The target is an MmcQ/YjbR family DNA-binding protein from Paenibacillus ginsengarvi.

Target sequence: MNSETVGLLQPFKEVKGLAITINDVRQIALSLPKTDEVEHWDKPSFRVNGKIYAVVQKDGVSVTVKTTREEREALTTFEPEIYSVPTNFQRLHYMIVNTERIRKDDFRSVLVRAWRLVASKHIVKTYDEQRSK

Starting antibody Fv, with heavy (HC) and light (LC) chains each numbered sequentially: VH: EVQLVESGGGLVQPGRSLRLSCAASGFTISKYAFHWVRQAPGKGLEWVSGILVPIGLTDYADSVKGRFTISRDNAKNSLYLQMNSLRAEDTALYYCAKRRPKKPEGPEDGDYWGQGTLVTVSS VL: DIQMTQSPSSLSASVGDRVTITCRASQSVYYGLNWFQHKPGKAPKLLIYGAGNLESGVPSRFSGSGSGTDFTLTISSLQPEDFATYYCQQYRSSQVTTFGQGTKLEIK

Here is the predicted structure of the unmutated complex.
Amino acid sequence: MNSETVGLLQPFKEVKGLAITINDVRQIALSLPKTDEVEHWDKPSFRVNGKIYAVVQKDGVSVTVKTTREEREALTTFEPEIYSVPTNFQRLHYMIVNTERIRKDDFRSVLVRAWRLVASKHIVKTYDEQRSK
Amino acid sequence: EVQLVESGGGLVQPGRSLRLSCAASGFTISKYAFHWVRQAPGKGLEWVSGILVPIGLTDYADSVKGRFTISRDNAKNSLYLQMNSLRAEDTALYYCAKRRPKKPEGPEDGDYWGQGTLVTVSS
Amino acid sequence: DIQMTQSPSSLSASVGDRVTITCRASQSVYYGLNWFQHKPGKAPKLLIYGAGNLESGVPSRFSGSGSGTDFTLTISSLQPEDFATYYCQQYRSSQVTTFGQGTKLEIK
């Protein structure tokens, strides 16, 4: 009996659809240098020196992240089911990430880019040097 | 007319390096996503690397991760693939492809491919 | 990474036949699925984008359907110029994509 005969039941053929939880967001964000978690009107927020780069929304699956106008235009164009900009964000540098539709590795990258926008250049340089070895 | 022209292919020995170029014309690369895709002799299409140019977001197939680097130069309207530590299995025709966005806004937002550049890795 | 499996790997059909090719993703790609036609000596040509949308200039005999993990390309009445290898491609994210292994379509 080989895996092809029962391939529809094999674990690795299944979607690894573990939803990104609030705890996953915390683990990723708090792994980034100088990140603090601060409650913002009953919502978890993640900051560097008081500057917000991520807020978990009340629905538990939407995360507001710091971004650039160029980044959010690109991401909403190419991945509209993941990234969105509410009408009240038009003059702001934030976007909404749908954590039900994004891979965990991609979400980690989004949070790192958001953190880079608020972290000091020194903190970012130290982080990059440690990863490049 | 949107055009992509790959260059830099050739015959190289295993362990050596090669840099592929993809020159874009008829549009500016700054708003788009691109891929390098290869086809080994007698094989199917294999994605190699991709870049979302506006933010410099890159990724790689596992088979090339750590050896290949995709990059762009907006001033030269070009994309590059730096290929280090080449192996015989990297032998392929390499295409540069402009990805169609999921929410296109005009005819320049189409899917376009170059003709490819041949890389042969052989002793 | 998302794996794409095409079925069948090859098939033979006659002009006028209805041809169906399937593609299965190892995890949901929602509607982020393209179909390409690839002929020897030519660049791949986009036929279907977003699972079911016909690219401009592509004959209406081509259609795509599906969402999530299971997708189908249909050629309603096969023509002589349709002999090619067909690939599905997932593009769930803007910089990461995967092709199926291909389906070679030959004339009988």
């Amino acid at each position: 009996m080989n895996s092809e005969t029962v391939g529809l039941l094999q674990p690795f053929k299944e979607v690894k659809g573990l939803a990104i939880t609030i705890n996953d967001v915390r683990q990723i964000a708090l792994s980034l240098p100088k990140t603090d978690e601060v409650e913002h009107w009953d919502k978890p927020s993640f900051r560097v020196n008081g500057k917000i780069y991520a807020v978990v929304q009340k629905d538990g699956v939407s995360v507001t992240v710091k971004t650039t106008r160029e980044e959010r235009e690109a991401l909403t164009t190419f991945e509209p089911e993941i990234y969105s900009v509410p009408t009240n964000f038009q003059r702001l540098h934030y976007m909404i990430v749908n954590t039900e539709r994004i891979r965990k590795d991609d979400f980690r990258s989004v949070l790192v880019r958001a953190w880079r926008l608020v972290a000091s250049k020194h903190i970012v340089k130290t982080y990059d040097e440690q990863r490049s070895k | 007319e949107v055009q992509l022209v790959e260059s830099g292919g050739g015959l190289v020995q295993p362990g050596r390096s090669l840099r592929l170029s993809c020159a874009a014309s008829g549009f500016t690369i700054s708003k788009y996503a691109f891929h390098w895709v290869r086809q080994a002799p007698g094989k199917g299409l294999e994605w190699v690397s991709g870049i979302l140019v506006p933010i410099g977001l890159t990724d790689y197939a596992d088979s090339v991760k750590g050896r290949f680097t995709i990059s762009r130069d907006n001033a030269k309207n070009s994309l590059y693939l730096q290929m280090n530590s080449l192996r015989a299995e990297d032998t392929a025709l390499y295409y540069c492809a402009k990805r169609r966005p999921k929410k296109p806004e005009g005819p320049e937002d189409g899917d376009y491919w170059g003709q490819g550049t041949l890389v042969t890795v052989s002793s | 990474d998302i794996q794409m499996t095409q079925s069948p790997s090859s098939l033979s059909a006659s002009v006028g036949d209805r041809v169906t090719i399937t593609c299965r993703a190892s995890q949901s790609v929602y509607y982020g699925l393209n179909w390409f036609q690839h002929k020897p000596g030519k660049a791949p040509k986009l036929l279907i984008y977003g699972a079911g949308n016909l690219e401009s200039g592509v004959p209406s005999r081509f259609s795509g359907s599906g969402s999530g993990t299971d997708f189908t390309l249909t050629i309603s009445s096969l023509q002589p110029e349709d002999f090619a290898t067909y690939y599905c491609q997932q593009y769930r994210s803007s910089q990461v994509t995967t092709f199926g292994q291909g389906t070679k379509l030959e004339i009988k």

All structures and binding effects here are computed rather than measured.

The first mutant is LC Y91->D, in CDR-L3, where the tyrosine has no steady contact with the target. Checked in silico, it looks like a large binding upgrade, and it becomes the parent sequence. The aspartate only grazes target E79, a residue of like charge. Elsewhere, LC Q95 gains a hydrogen bond to target D106, while HC K102 loses its salt bridge to target E81. The new side chain's own contacts do not explain the gain, which may come from the loop settling differently without the bulky ring.

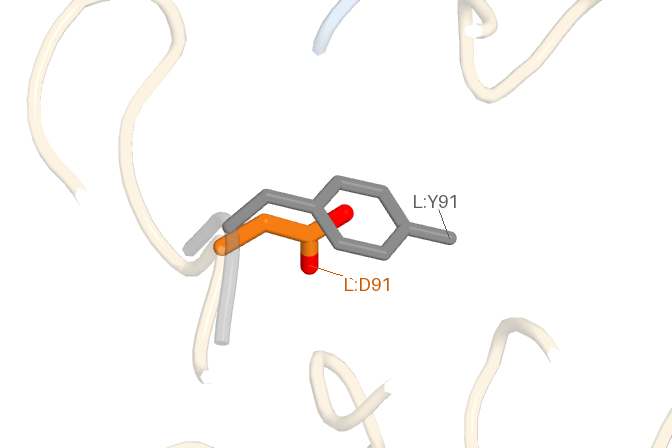
LC Y91->D, with the old side chain gray and the new one orange; target residues are blue in these close-ups, but none is near enough to appear here. Here and below, any dashes link polar atoms that lie close in one sampled model; the discussion ignores those that don't recur across predictions.

Next, HC K103->N/LC Y30->N is examined. In CDR-H3, HC K103 rests against target T77 and shares a backbone hydrogen bond with it. In CDR-L1, LC Y30 lies against target R101 and hydrogen-bonds to the backbone of target E100. Predicted binding is greatly diminished, so the parent sequence stays. HC N103 keeps both contacts with T77, and LC N30 still meets R101 but loses the bond to E100. The pose shifts, separating HC Y32 from target F78 and LC Q95 from target D106. That wider disturbance may account for the decline, though neither mutation can be singled out.

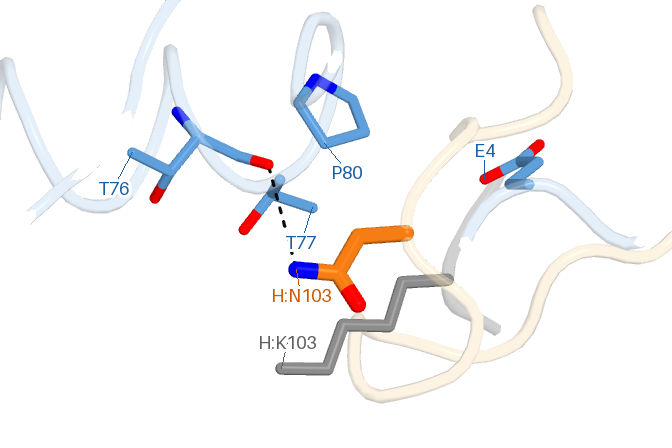
HC K103->N near target E4, T76, T77 and P80, with the old binder laid onto the new pose.

LC S93->R replaces a CDR-L3 serine that hydrogen-bonds to target D106. The sequence containing it is predicted to bind much more loosely and is dropped. The mutant cannot be placed reliably on the target, so its contacts are unknown. An arginine near an aspartate could in principle form a salt bridge, but a site that suits serine's short hydroxyl may have no room for so long a side chain.

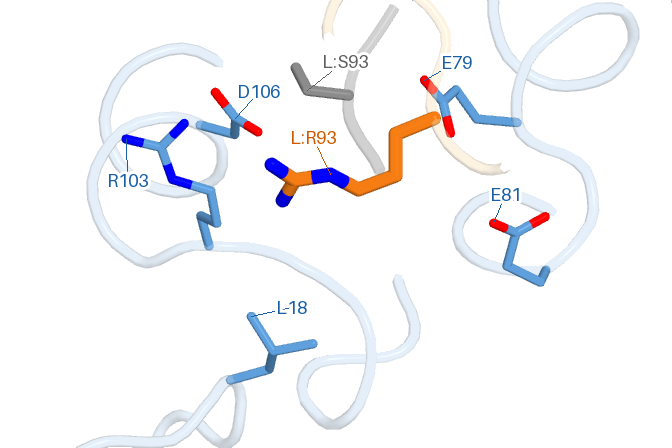
LC S93->R with target L18, E79, E81, R103 and D106.

HC R100->Y changes a CDR-H3 arginine that only brushes target F78. For this variant, the modelled interface binds far worse, and the parent sequence is kept. No dependable pose emerges, and the loss of so faint a contact does not explain the result. The arginine may instead help shape the loop, whose neighboring residues engage the target directly.

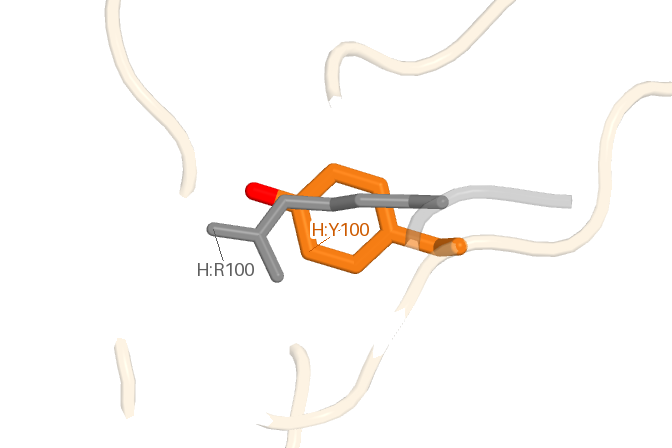
HC R100->Y, with no target residue close enough to be drawn.

HC R100->K/HC K102->R exchanges two basic residues in CDR-H3. HC R100 has just its light touch on target F78. HC K102 lies along target F78, E79 and P80, with a salt bridge to E79 and a backbone hydrogen bond to T77. The pair leaves the antibody a weaker binder in the prediction and is not kept. HC K100 still brushes F78, but HC R102 retains only the contact with P80. HC K103 also loses its backbone bond to target T77, although LC S93 gains one to target E79. The lost contacts suggest that arginine's broad tip fits poorly at HC 102, but the two mutations are not tested separately. Preserving charge does not necessarily preserve geometry.

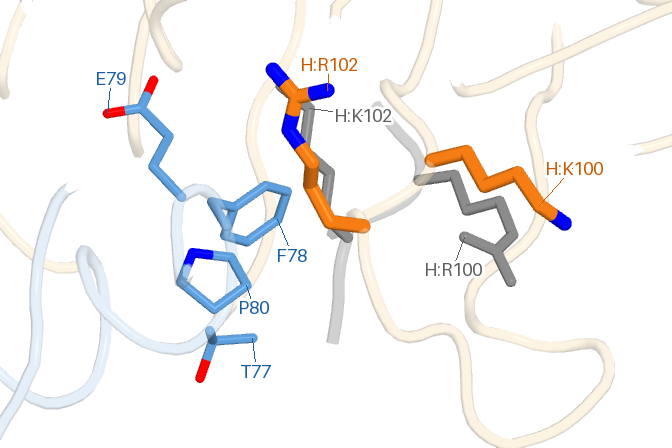
HC R100->K/HC K102->R with target T77, F78, E79 and P80.

LC Y31->N/LC R92->L alters both CDR-L1 and CDR-L3. LC Y31 has no steady target contact, while LC R92 hydrogen-bonds to the backbone of target R101 and leans on target R103. Predicted affinity improves over the parent sequence, and both mutations are carried forward. LC N31 hydrogen-bonds to target E81 and R101, LC L92 lightly touches target L18, E79, I82, R101 and R103, and LC Y30 gains contact with target L18. Removing a bulky ring, adding polar contacts or taking a positive charge away from two target arginines could each help, and this mutant cannot distinguish among them.

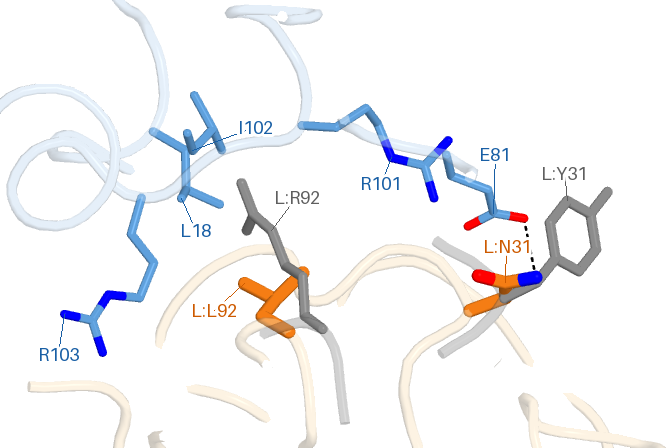
LC Y31->N/LC R92->L with target L18, E81, R101, I102 and R103.

LC L92->D puts an acid in place of that leucine, with its loose contacts to target L18, E79, I82, R101 and R103. Checked in silico, it looks like a wash, so leucine stays. The aspartate forms a salt bridge with target R101, but both it and LC D91 now sit close to the negative charge of target E79. Among other shifts, HC D59 loses a salt bridge to target R103, and LC S94 loses its backbone bond to target E79. On a surface of mixed charge, attraction and repulsion plausibly cancel.

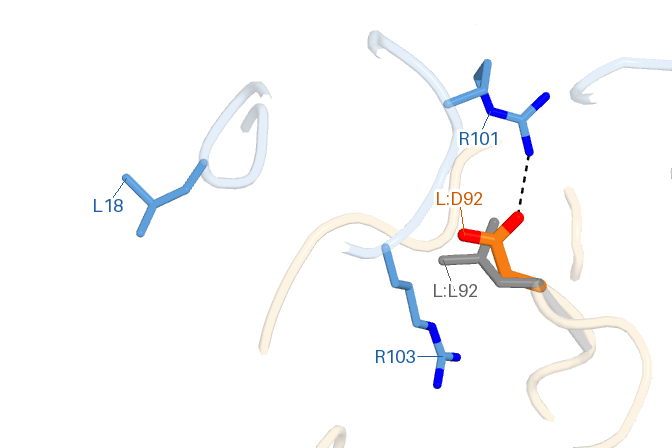
LC L92->D with target L18, R101 and R103.

Here LC S94->V is examined, at a CDR-L3 serine linked to target E79 by a backbone hydrogen bond. Computed binding is enhanced, and this mutant becomes the parent sequence. The valine gives up that bond and nestles against target F78, which the HC already contacts. HC P54 also gains contact with target E70 and LC S93 a hydrogen bond to target R103, while LC Y30 leaves target L18. A small hydrophobic side chain probably helps by burying more of the phenylalanine ring.

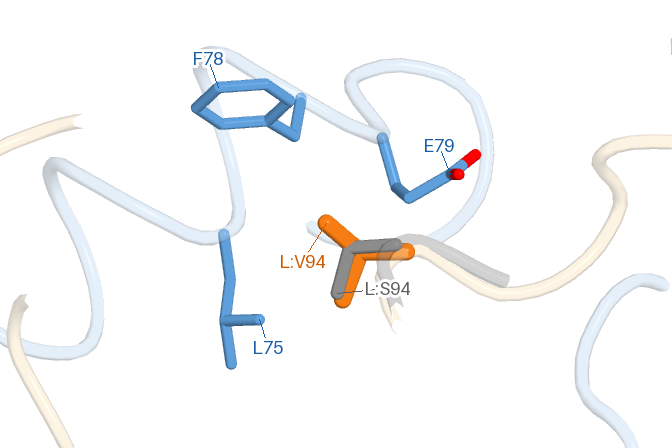
LC S94->V with target L75, F78 and E79.

LC Y30->F removes the hydroxyl from the tyrosine that lies against target R101 and hydrogen-bonds to the backbone of target E100. The sequence containing it is expected to bind about as tightly as before and is not adopted. The phenylalanine keeps the R101 contact without the hydrogen bond, and LC L92 settles against target R103. The hydroxyl therefore seems dispensable, which suggests that losing this bond was not by itself the trouble in the earlier mutant with LC N30.

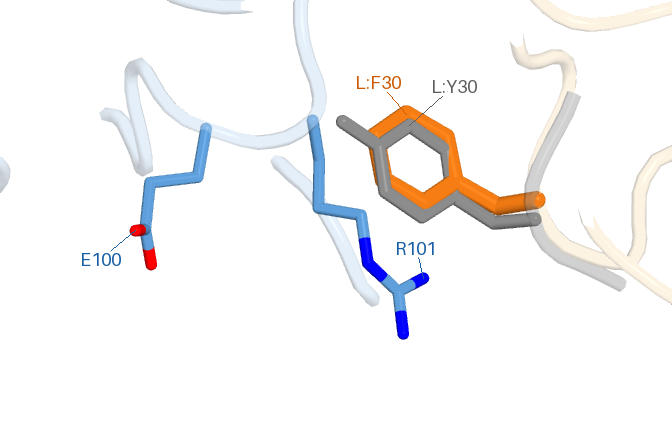
LC Y30->F with target E100 and R101.

LC N31->T changes an asparagine that, in the current parent sequence, only skims target E81 and R101. For this variant, the modelled interface binds much the same, and asparagine is retained. Threonine keeps a faint contact with E81 alone. The position appears to lie at the rim of the interface, where one small polar residue can stand in for another.

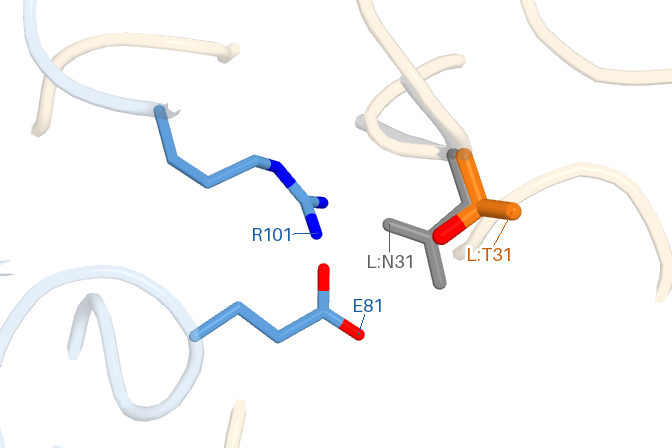
LC N31->T with target E81 and R101.

LC N31->H tries a ring at the same position, again replacing the light contacts with target E81 and R101. It leaves the antibody about an equally good binder by prediction, and the parent sequence stands. Histidine makes no steady target contact at all. The hydrogen bonds first seen with LC N31 are thus unlikely to contribute much in this background.

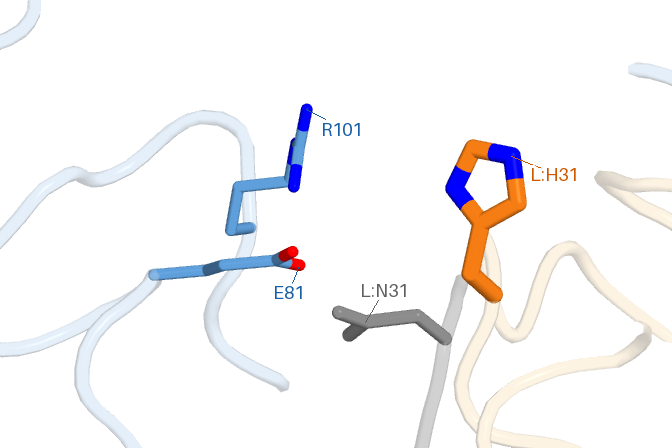
LC N31->H with target E81 and R101.

HC I55->D/HC L57->D puts two acids into CDR-H2, where HC I55 rests on target E71 and HC L57 just reaches target R113. Predicted affinity falls far below that of the parent sequence, and the pair is discarded. The mutant has no trustworthy pose. An aspartate beside E71 could be repelled, and both mutations strip hydrophobic surface from a loop that lies against a target helix. Either may outweigh any attraction to R113, but their separate effects are unknown.

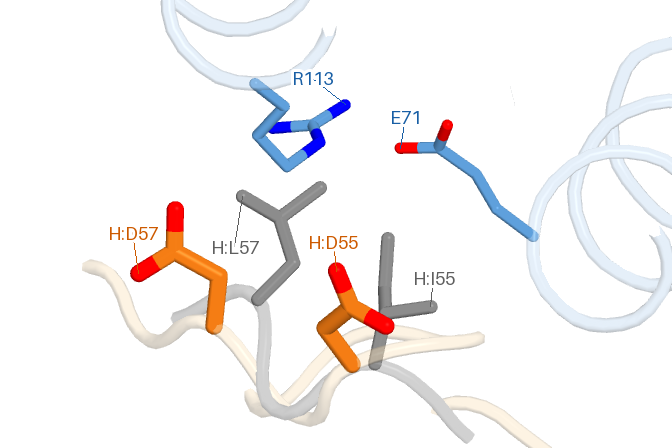
HC I55->D/HC L57->D with target E71 and R113, the variant laid onto the earlier design's pose.

LC L92->R restores the starting residue in place of a leucine that now grazes target E79, I82, R101 and R103. Checked in silico, it looks like an even trade, so leucine remains. The arginine hydrogen-bonds to the backbone of target I102 and lies against R103. Leucine, aspartate and arginine all appear tolerated here. This hints that the earlier gain from LC Y31->N/LC R92->L owed more to replacing the tyrosine, although the background has since changed.

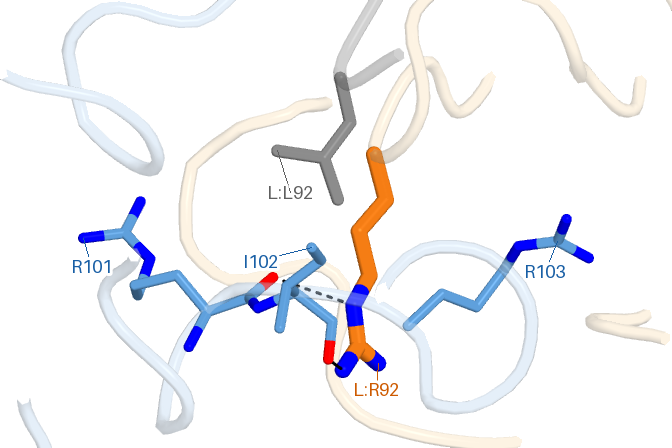
LC L92->R with target R101, I102 and R103.

Next comes HC L57->F, enlarging the CDR-H2 leucine that has only marginal contact with target R113. Predicted binding is sharply diminished, and the mutation is rejected. The phenylalanine reaches target L75, S109, V110 and R113, and HC I55 and LC V94 also gain contacts. However, HC L52 loses target A74, HC P54 loses target E70, and HC R99 no longer lies against target F78. The ring may wedge itself in and pry the neighboring residues out of position, so that its added contacts come at the expense of more useful ones.

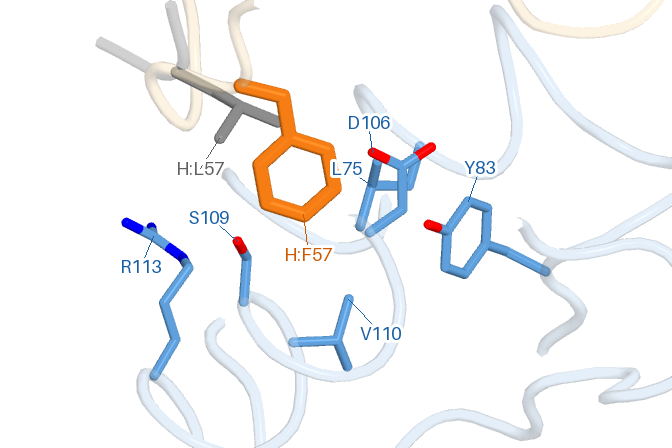
HC L57->F with target L75, Y83, D106, S109, V110 and R113.

HC R99->S shortens a CDR-H3 arginine that flanks target F78 and forms a salt bridge with target E79. The sequence containing it is predicted to bind with essentially unchanged tightness, and the parent sequence is kept. Serine only brushes F78 and makes no salt bridge, while LC L92 gains contact with target R103. The lost interactions cost surprisingly little, perhaps because HC K102 also pairs with E79 and several other residues surround F78.

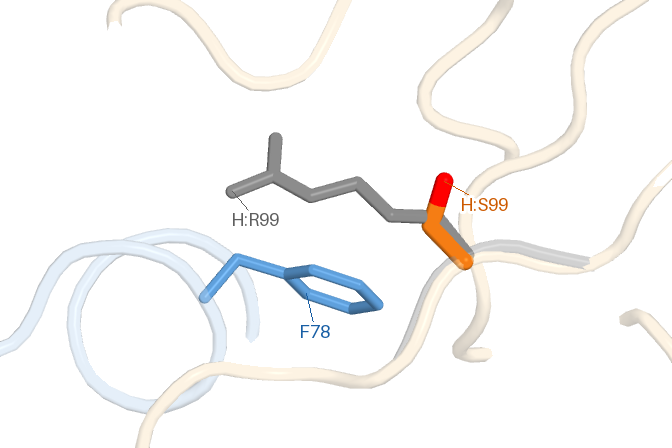
HC R99->S with target F78, the old binder laid onto the new pose.

The best design overall carries LC Y31->N/LC Y91->D/LC R92->L/LC S94->V and an unchanged HC. It is predicted to bind far better than the starting antibody, with a confidently modelled interface.

Final sequence: VH: EVQLVESGGGLVQPGRSLRLSCAASGFTISKYAFHWVRQAPGKGLEWVSGILVPIGLTDYADSVKGRFTISRDNAKNSLYLQMNSLRAEDTALYYCAKRRPKKPEGPEDGDYWGQGTLVTVSS VL: DIQMTQSPSSLSASVGDRVTITCRASQSVYNGLNWFQHKPGKAPKLLIYGAGNLESGVPSRFSGSGSGTDFTLTISSLQPEDFATYYCQQDLSVQVTTFGQGTKLEIK

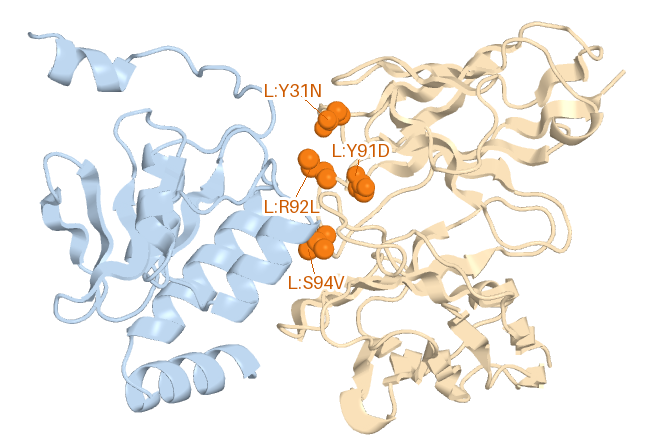
The final complex, with the target pale blue, the binder pale orange and the side chains that differ from the start shown as orange spheres.

The predictions favor a binder that encloses target F78, here with HC Y32, A33, L52, R99, P101 and K102, joined by a small hydrophobic residue at LC 94. They favor nonpolar side chains at HC 52, 54 and 55 along the target helix bearing E70, E71, A74 and L75. In CDR-H3, the preferred arrangement keeps arginine at HC 100, backbone hydrogen bonds from HC 102 and 103 to target T77, and a lysine at HC 102 that reaches target E79.

On the LC, the predictions favor aspartate over tyrosine at 91, a small polar residue at 93 and glutamine at 95 to hydrogen-bond with target D106, and tyrosine or phenylalanine at 30 against target R101. LC 92 and HC 99 appear permissive, and LC 31 accepts asparagine, threonine or histidine. The changes to avoid are added bulk at LC 93 or HC 57, tyrosine at HC 100, paired acids at HC 55 and 57, and combinations that disturb the hold of CDR-H3 on target T77 through P80.